# Mutating a minibinder against a CGNR zinc finger protein

The target is a CGNR zinc finger domain-containing protein from Actinomycetes.

Target sequence: MLFTGDTEGALAEAAGLVNTRLDGADQLETVAGLDAFLEVVPMSGERLGTVAELEAVREIRERLRAVWSAADRAEAASLVNAILRDTATTPYLTKHDALDWHLHMTEQDAPLAHRIGAESAMGLLDLIRTDNLGRLKTCAADDCEAVLVDLSRNSSKRYCDTGNCGNRANVAAYRARRRGAEQDVDR

Starting binder: PTREELEAAVRRARREFRRQVAAERRFRERYGGPGGISERQFPEWFRLFSNARRAFFALGRAETRLAAS

Folding the sequences together gives this model.
């Protein structure tokens, strides 16, 4: 495993949150959309179910998205530090939700956006301090805006997990090779 | 495709989303004892959460296609 399970979970959830807005569509336009997204986040805790809560989560999403576009490690660290400053408290050890003892930086009654922001930023902090910024990638599929965290051993992941991008690209490459072979035969 | 076909696609995607969420919840209920999911169990649990997340995005794509019809 490249990182601890809680770090890998936090990184995957950060990418998942960022990908709720893709290709001009936003799955977090309503509180119901946020409720559905929270079904696929590995945590619980207080939530208010308000538009203000939704808007705060959408704002954290955009701040997290900016880390994927950072020009270098220093800019990525600056963005992550700003999120931690705005969302995190003094770190402490806890066990809750589905995870064993791990580091935590928010109170259980902190705003939802702060809990999401701090957890995501902790995962990105680990990725940055271990010199793994290159694992923050944009999907290699044509016309896909999705982001990913490459957790593969050899840093070889190229396609996002939002859909079938890897399979579609493999099929297209196979078909292009078949077309090229057919044309060469006719030459 | 017709609007009716797009509505059916949304219903199918929502059923799949509910199915995948339930699968993750059953795993967590079965194996998430007082200390939570262990590092040993984490890979399988992470796979189940990843399946549920893919279903969430598939539901979103189906909803977007219907809204654009």
């Amino acid at each position: 495993m490249l990182f601890t399970g809680d770090t890998e979970g936090a990184l995957a959830e950060a990418a998942g949150l960022v990908n709720t807005r893709l290709d001009g569509a936003d799955q977090l336009e309503t509180v119901a959309g946020l409720d559905a997204f929270l079904e696929v986040v590995p945590m619980s805790g207080e939530r208010l179910g308000t538009v203000a809560e939704l808007e705060a989560v959408r704002e954290i999403r955009e701040r997290l998205r900016a880390v994927w576009s950072a020009a270098d490690r220093a800019e990525a660290a600056s963005l992550v530090n700003a999120i931690l400053r705005d969302t995190a408290t003094t770190p402490y050890l806890t066990k809750h939700d589905a995870l064993d003892w791990h580091l935590h930086m928010t109170e259980q009654d902190a705003p939802l956006a702060h809990r999401i922001g701090a957890e995501s930023a902790m995962g990105l902090l680990d990725l940055i301090r271990t010199d793994n910024l290159g694992r923050l990638k944009t999907c290699a599929a044509d016309d896909c805006e999705a982001v990913l965290v490459d957790l593969s051993r050899n840093s070889s992941k190229r396609y996002c997990d939002t859909g079938n991008c890897g399979n579609r690209a493999n099929v297209a490459a196979y078909r292009a090779r078949r077309r090229g072979a057919e044309q060469d035969v006719d030459r | 495709p017709t609007r009716e076909e797009l509505e059916a696609a949304v219903r199918r995607a929502r059923r799949e989303f509910r199915r995948q969420v339930a699968a993750e919840r059953r795993f967590r209920e079965r194996y998430g004892g007082p200390g939570g999911i262990s590092e040993r169990q984490f890979p399988e649990w992470f796979r189940l959460f990843s399946n549920a997340r893919r279903a969430f995005f598939a539901l979103g794509r189906a909803e977007t296609r219907l809204a654009a019809s």

All structures and binding effects here are computed, so however plausible, they remain predictions.

## Round 1: aspartate in place of Leu6, lysine in place of Phe46, arginine in place of Thr64

The binder's Leu6 makes no steady contact, while Phe46 rests on the target's Ala12 and Thr64 on its Ala25. What happens when all three become charged?

Predicted binding stays about the same, so the starting design remains the parent, the best design so far. Asp6 makes no contact, Lys46 loses Ala12 and Arg64 keeps Ala25. New contacts elsewhere with the target's Asp97 may offset the losses.

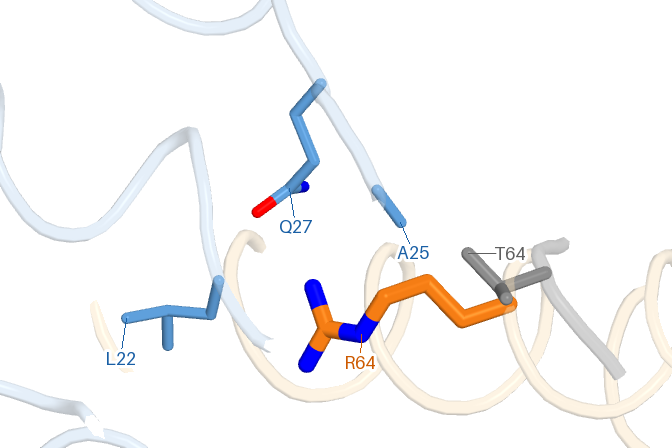
Arginine in place of Thr64 near the target's Leu22, Ala25 and Gln27, with the old side chain gray, the new one orange and target residues blue. Here and below, any dashes link polar atoms that lie close in one sampled model; the text follows the consensus of the predictions, so the two can differ.

## Round 2: tyrosine in place of Phe17, lysine in place of Arg54, tryptophan in place of Phe56

The binder's Phe17 lies against the target's Ala36, Glu39 and Val40, and Arg54 grazes its Asp161 to Gly163. Phe56 contacts the target's Thr20, Gln27, Ala36, Phe37 and Val40. How do two larger rings and a different positive side chain fare?

They are predicted to weaken binding greatly and are dropped. The binder no longer has a reliable modelled position. Crowding is possible, but no single mutation can be blamed.

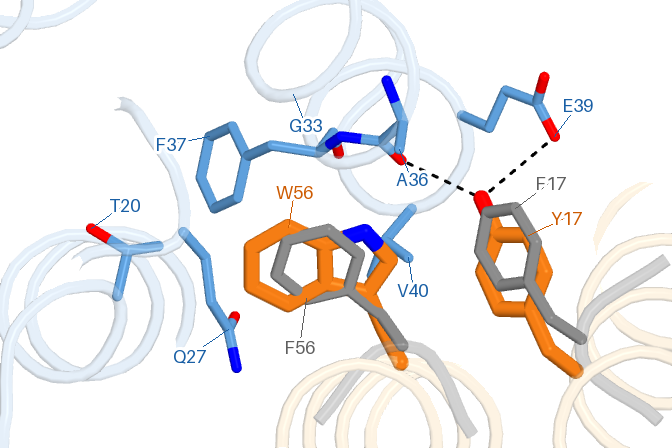
Tryptophan in place of Phe56 and tyrosine in place of Phe17, with the target's Thr20, Gln27, Ala36, Phe37, Glu39 and Val40.

## Round 3: arginine in place of Thr64

On the binder's second helix, Thr64 touches the target's Ala25. What does arginine do there alone?

It is predicted to strengthen binding, and this design becomes the parent. Arg64 still meets Ala25, perhaps covering it better with its long aliphatic stem. The target's Val40 gains the binder's Ala52 and loses Phe56, and a salt bridge from the binder's Arg25 to the target's Glu39 disappears.

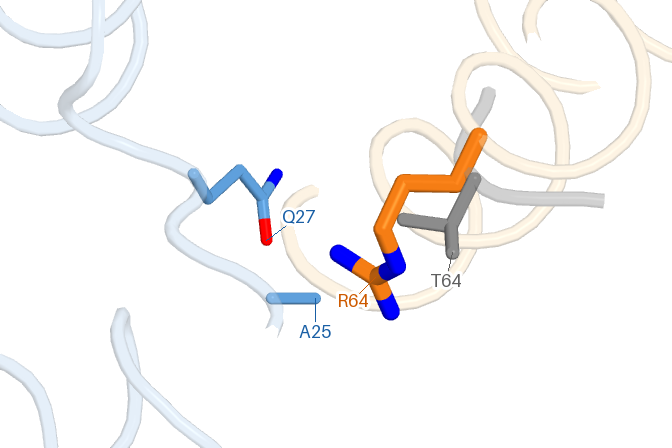
Arginine in place of Thr64, beside the target's Ala25 and Gln27.

## Round 4: glutamine in place of Glu63

The binder's neighboring Glu63 has no lasting contact with the target. Does removing its charge matter?

Predicted binding hardly moves, and the parent stays. Gln63 also finds no partner, which probably explains the indifference.

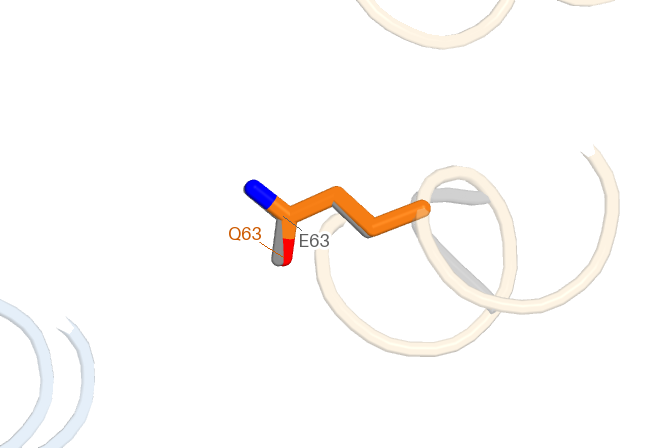
Glutamine in place of Glu63, with no target residue close enough to draw.

## Round 5: arginine in place of Gln20

Gln20, on the binder's first helix, makes no steady contact. What does a longer, positive side chain do?

The mutation leaves predicted binding much as it was and is set aside. Arg20 forms no stable contact for its charge to act through.

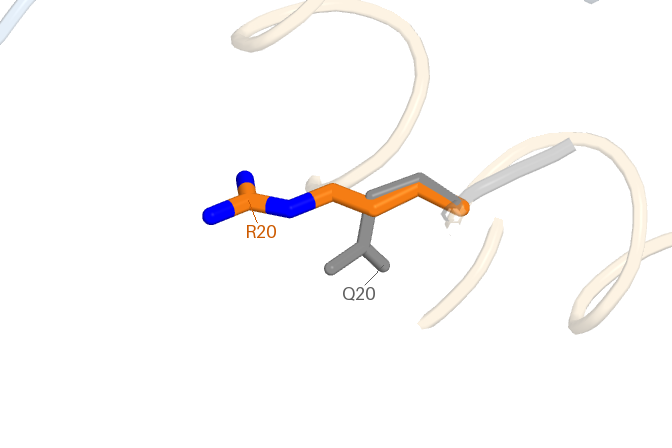
Arginine in place of Gln20, with no target residue nearby.

## Round 6: asparagine in place of Leu6

Leu6, early in the binder's first helix, is out of contact. How does a polar residue compare?

The two are predicted to bind about equally, so leucine stays. Asn6, like Asp6 earlier, appears to lie outside the interface.

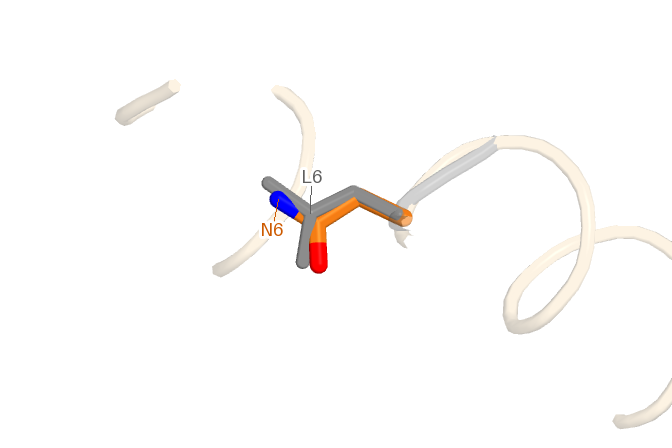
Asparagine in place of Leu6, with no target residue in range.

## Round 7: tyrosine in place of Ile37

Ile37 sits in the loop between the binder's helices, without a steady partner. What does an aromatic ring do here?

There is little predicted effect, and the parent is unchanged. Tyr37 never settles against the target, so its extra surface probably goes unused.

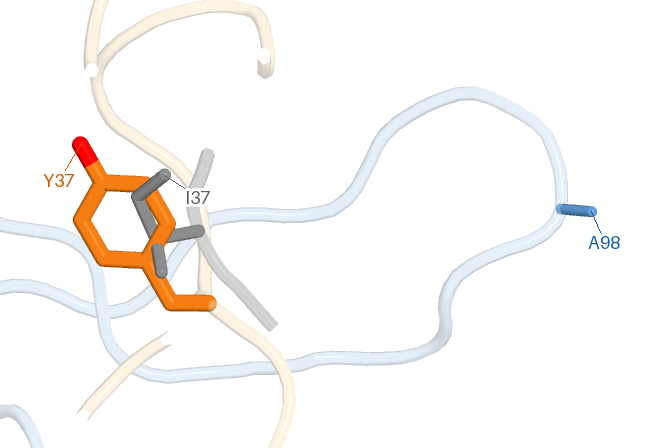
Tyrosine in place of Ile37, near the target's Ala98.

## Round 8: tyrosine in place of Phe56, leucine in place of Phe57, phenylalanine in place of Gly60

The binder's Phe56 packs against the target's Thr20, Gln27, Ala36 and Phe37, with a backbone hydrogen bond to Gln27. Phe57 covers the target's Gly16, Asn19, Thr20 and Thr162, and Gly60 brushes its Gln27. What follows from redistributing this bulk?

Predicted binding weakens sharply, and the mutations are discarded. Tyr56 keeps only Gln27 and Ala36, and Leu57 only Thr162. Phe60 reaches the target's Ala25 to Gln27, but the binder shifts and its Arg61 loses a hydrogen bond to the Thr162 backbone. The new ring apparently cannot replace the lost packing, though the three effects are inseparable.

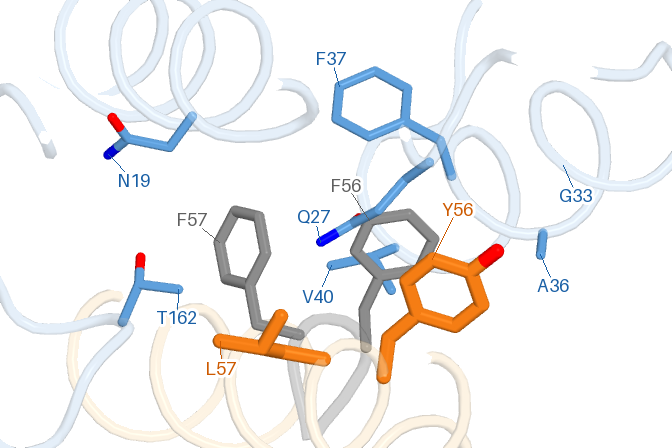
Tyrosine in place of Phe56 and leucine in place of Phe57, with the target's Asn19, Gln27, Ala36, Phe37 and Thr162.

## Round 9: threonine in place of Phe56

The binder's Phe56 spans the target's Thr20, Gln27, Ala36 and Phe37. How does a small, branched residue fare?

Threonine is predicted to weaken binding severely and is not kept. Thr56 hydrogen-bonds to Gln27 but loses the packing. The binder shifts, separating its Phe57 from the target's Gly16 and its Arg61 from the target's Thr162. The ring probably seats this whole stretch of helix.

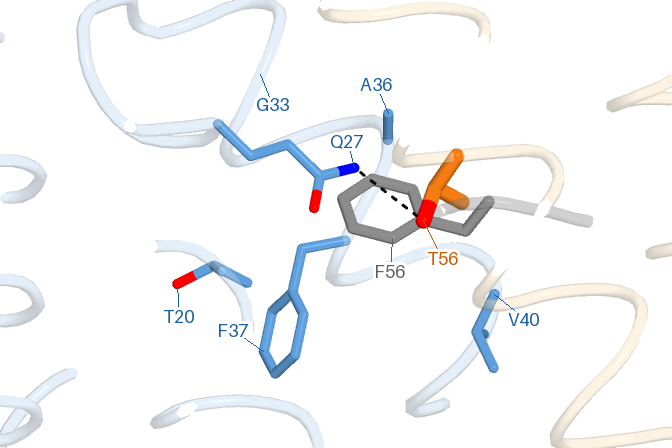
Threonine in place of Phe56, among the target's Thr20, Gln27, Ala36, Phe37 and Val40.

## Round 10: asparagine in place of Phe56

The binder's Phe56 both packs and makes a backbone hydrogen bond to the target's Gln27. What happens with an amide side chain?

A large loss of binding is predicted, so phenylalanine stays. Asn56 retains only the hydrogen bond, and the binder shifts, pulling its Phe57 off the target's Gly16 and Thr20. Given the tyrosine and tryptophan designs too, this site seems to need both phenylalanine's shape and its nonpolar character.

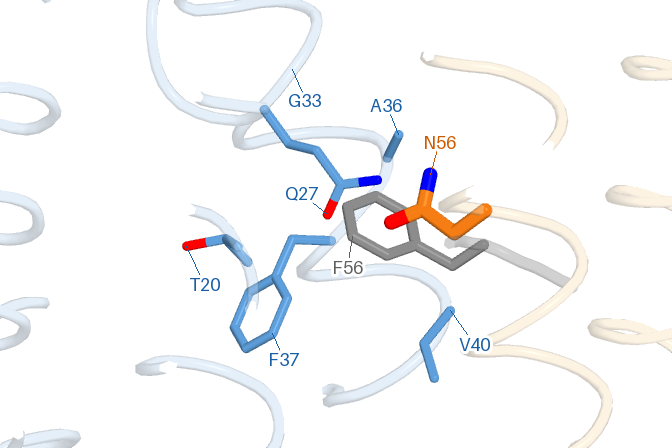
Asparagine in place of Phe56, among the target's Thr20, Gln27, Ala36, Phe37 and Val40.

## Round 11: glutamate in place of Pro43, asparagine in place of Arg53, glutamine in place of Glu63

On the binder's second helix, Pro43 and Glu63 lack steady contacts, while Arg53 hydrogen-bonds to the backbone of the target's Ala12. What do these mutations do together?

The trio is predicted to strengthen binding and passes into the new parent. Glu43 and Gln63 make no contact, and Asn53 only skims the target's Gly16 and Val40. The binder's Pro34 and Trp45 gain the target's Gly9, and Phe56 regains its Val40, though Phe57 leaves its Gly16. A shorter residue 53 may let the surfaces settle, or replacing proline may help the helix. Gln63 did little alone, but the credit remains unassigned.

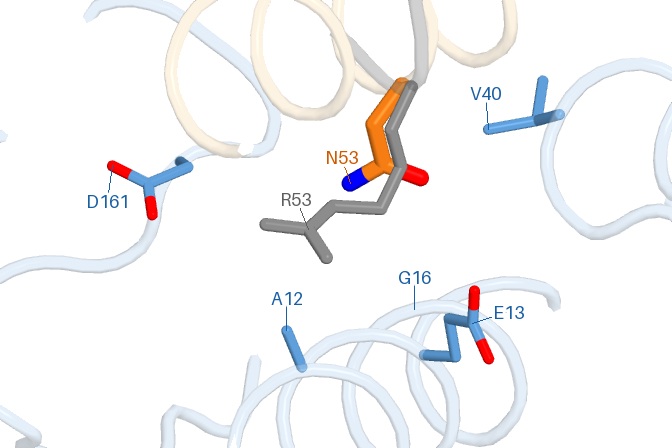
Asparagine in place of Arg53, with the target's Ala12, Glu13, Gly16, Val40 and Asp161.

## Round 12: tyrosine in place of Arg28

Arg28, on the binder's first helix, leans on the target's Pro42. How does a ring compare?

Binding is predicted to be similar, and arginine stays. Tyr28 also rests on Pro42, suggesting that either a ring or an aliphatic stem can cover this proline.

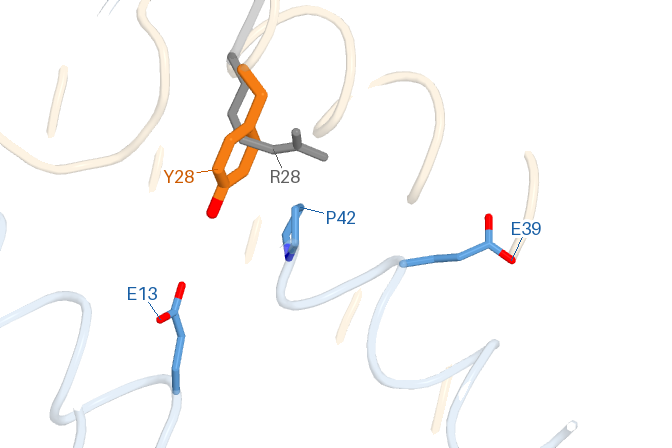
Tyrosine in place of Arg28, near the target's Glu13, Glu39 and Pro42.

## Round 13: histidine in place of Glu24

Glu24, also on the binder's first helix, has no steady partner. What does histidine change?

Stronger binding is predicted, making this the parent. His24 only grazes the target's Val40, while the binder's Pro34 gains the target's Gly5 and Trp45 gains its Glu13. Removing a negative charge near an acidic surface may help, since the faint direct contact explains little.

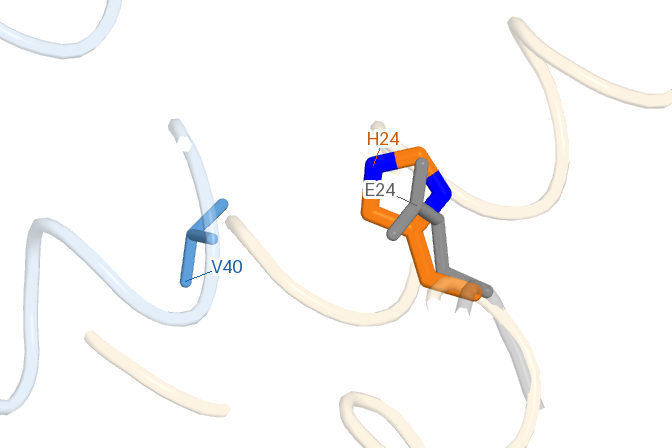
Histidine in place of Glu24, beside the target's Val40.

## Round 14: isoleucine in place of Val21

The binder's Val21 packs against the target's Glu39. Does one more carbon matter?

Predicted binding is essentially unchanged, so valine remains. Ile21 and the binder's His24 now pack against the target's Val40, and the binder's Arg25 regains its salt bridge. These additions may be too exposed to contribute much.

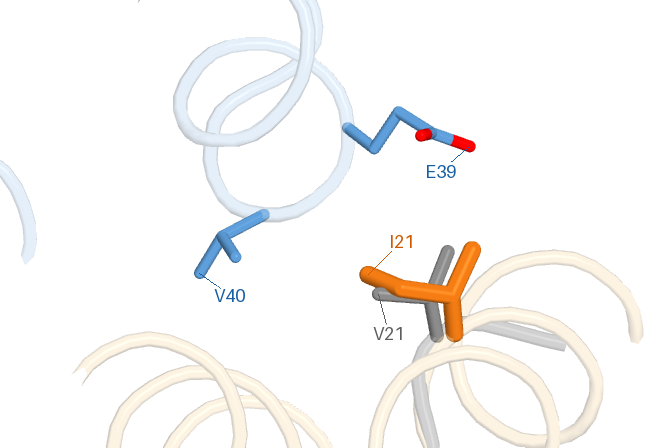
Isoleucine in place of Val21, with the target's Glu39 and Val40.

## Round 15: tryptophan in place of Phe17

The binder's Phe17 covers the target's Ala36, Glu39 and Val40. What does a larger ring do?

It makes little predicted difference and is not adopted. Trp17 keeps Ala36 and Glu39 but loses Val40, and the binder's Phe56 slips off the target's Thr20. The bulk seems tolerated without improving the fit.

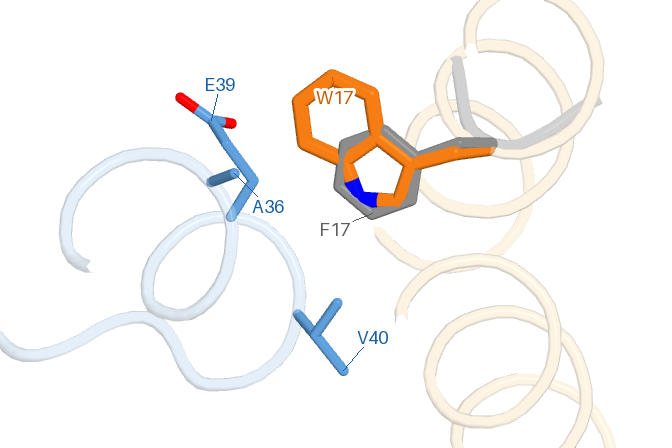
Tryptophan in place of Phe17, with the target's Ala36, Glu39 and Val40.

## Round 16: proline in place of Val21, arginine in place of Asn53, aspartate in place of Arg64

The binder's Val21 meets the target's Glu39, Asn53 skims its Gly16 and Val40, and Arg64 rests on its Ala25. How does this combination fare?

It is predicted to weaken binding heavily, and the parent stands. Pro21 keeps Glu39, and Arg53 bonds to the target's Ala12 backbone and forms a salt bridge with its Asp161. Asp64 nearly loses Ala25, and the binder's Arg54 loses its hydrogen bond to the target's Gly163 backbone. Proline may distort the first helix, and aspartate may suit the acidic target poorly, but neither is tested alone.

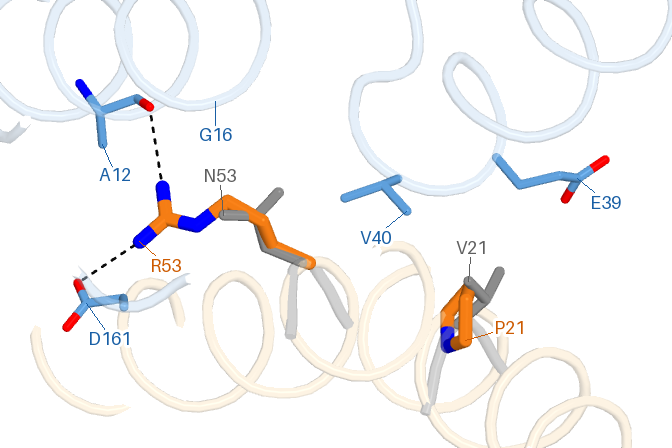
Arginine in place of Asn53 and proline in place of Val21, with the target's Ala12, Gly16, Glu39, Val40 and Asp161.

## Round 17: lysine in place of Phe46

The binder's Phe46 touches the target's Ala12. What does lysine do there alone?

Predicted binding holds about level, and phenylalanine stays. Lys46 loses Ala12, and the binder's Arg54 loses its bond to the target's Gly163, suggesting that neither contact is essential.

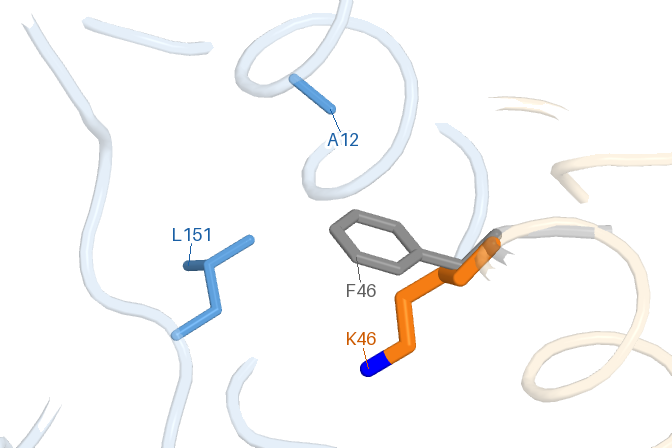
Lysine in place of Phe46, near the target's Ala12 and Leu151.

## The best design and what the target favors

The best design comes from round 13 and carries His24, Glu43, Asn53, Gln63 and Arg64. It is predicted to bind far more strongly than the starting binder, with a confidently modelled interface.

Final binder: PTREELEAAVRRARREFRRQVAAHRRFRERYGGPGGISERQFEEWFRLFSNANRAFFALGRAQRRLAAS

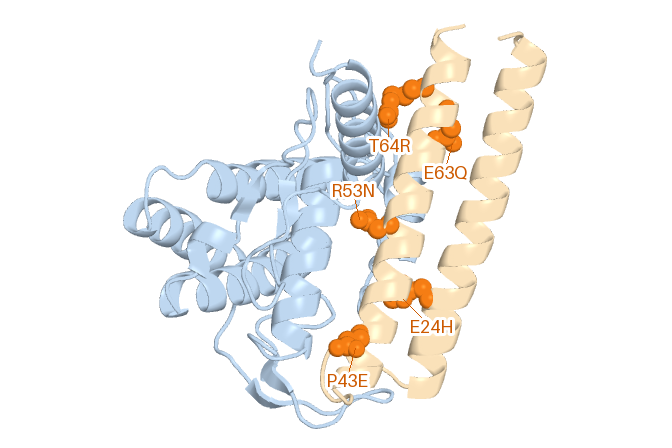
The final complex, with the target pale blue, the binder pale orange and side chains that differ from the start as orange spheres.

Above all, the predictions favor phenylalanine at binder position 56, against the target's Thr20, Gln27, Ala36 and Phe37. Beside it, Phe57 and Arg61 engage the target's Thr162. An aromatic residue at binder position 17 and a branched nonpolar one at 21 suit the target's helix from Ala36 to Val40. The binder's Phe42, Trp45 and Phe49 cover the target's helix from Gly5 to Glu13, though they are never mutated here.

At the edges, the predictions favor arginine at binder position 64 and histidine over glutamate at 24, with Glu43, Asn53 and Gln63 supported only as a group. Binder positions 6, 20, 28, 37 and 46 tolerate the replacements tried. The predictions argue against small polar residues at 56 and, less directly, against larger rings there, proline at 21 and aspartate at 64. An added salt bridge or contact does not by itself mean stronger predicted binding.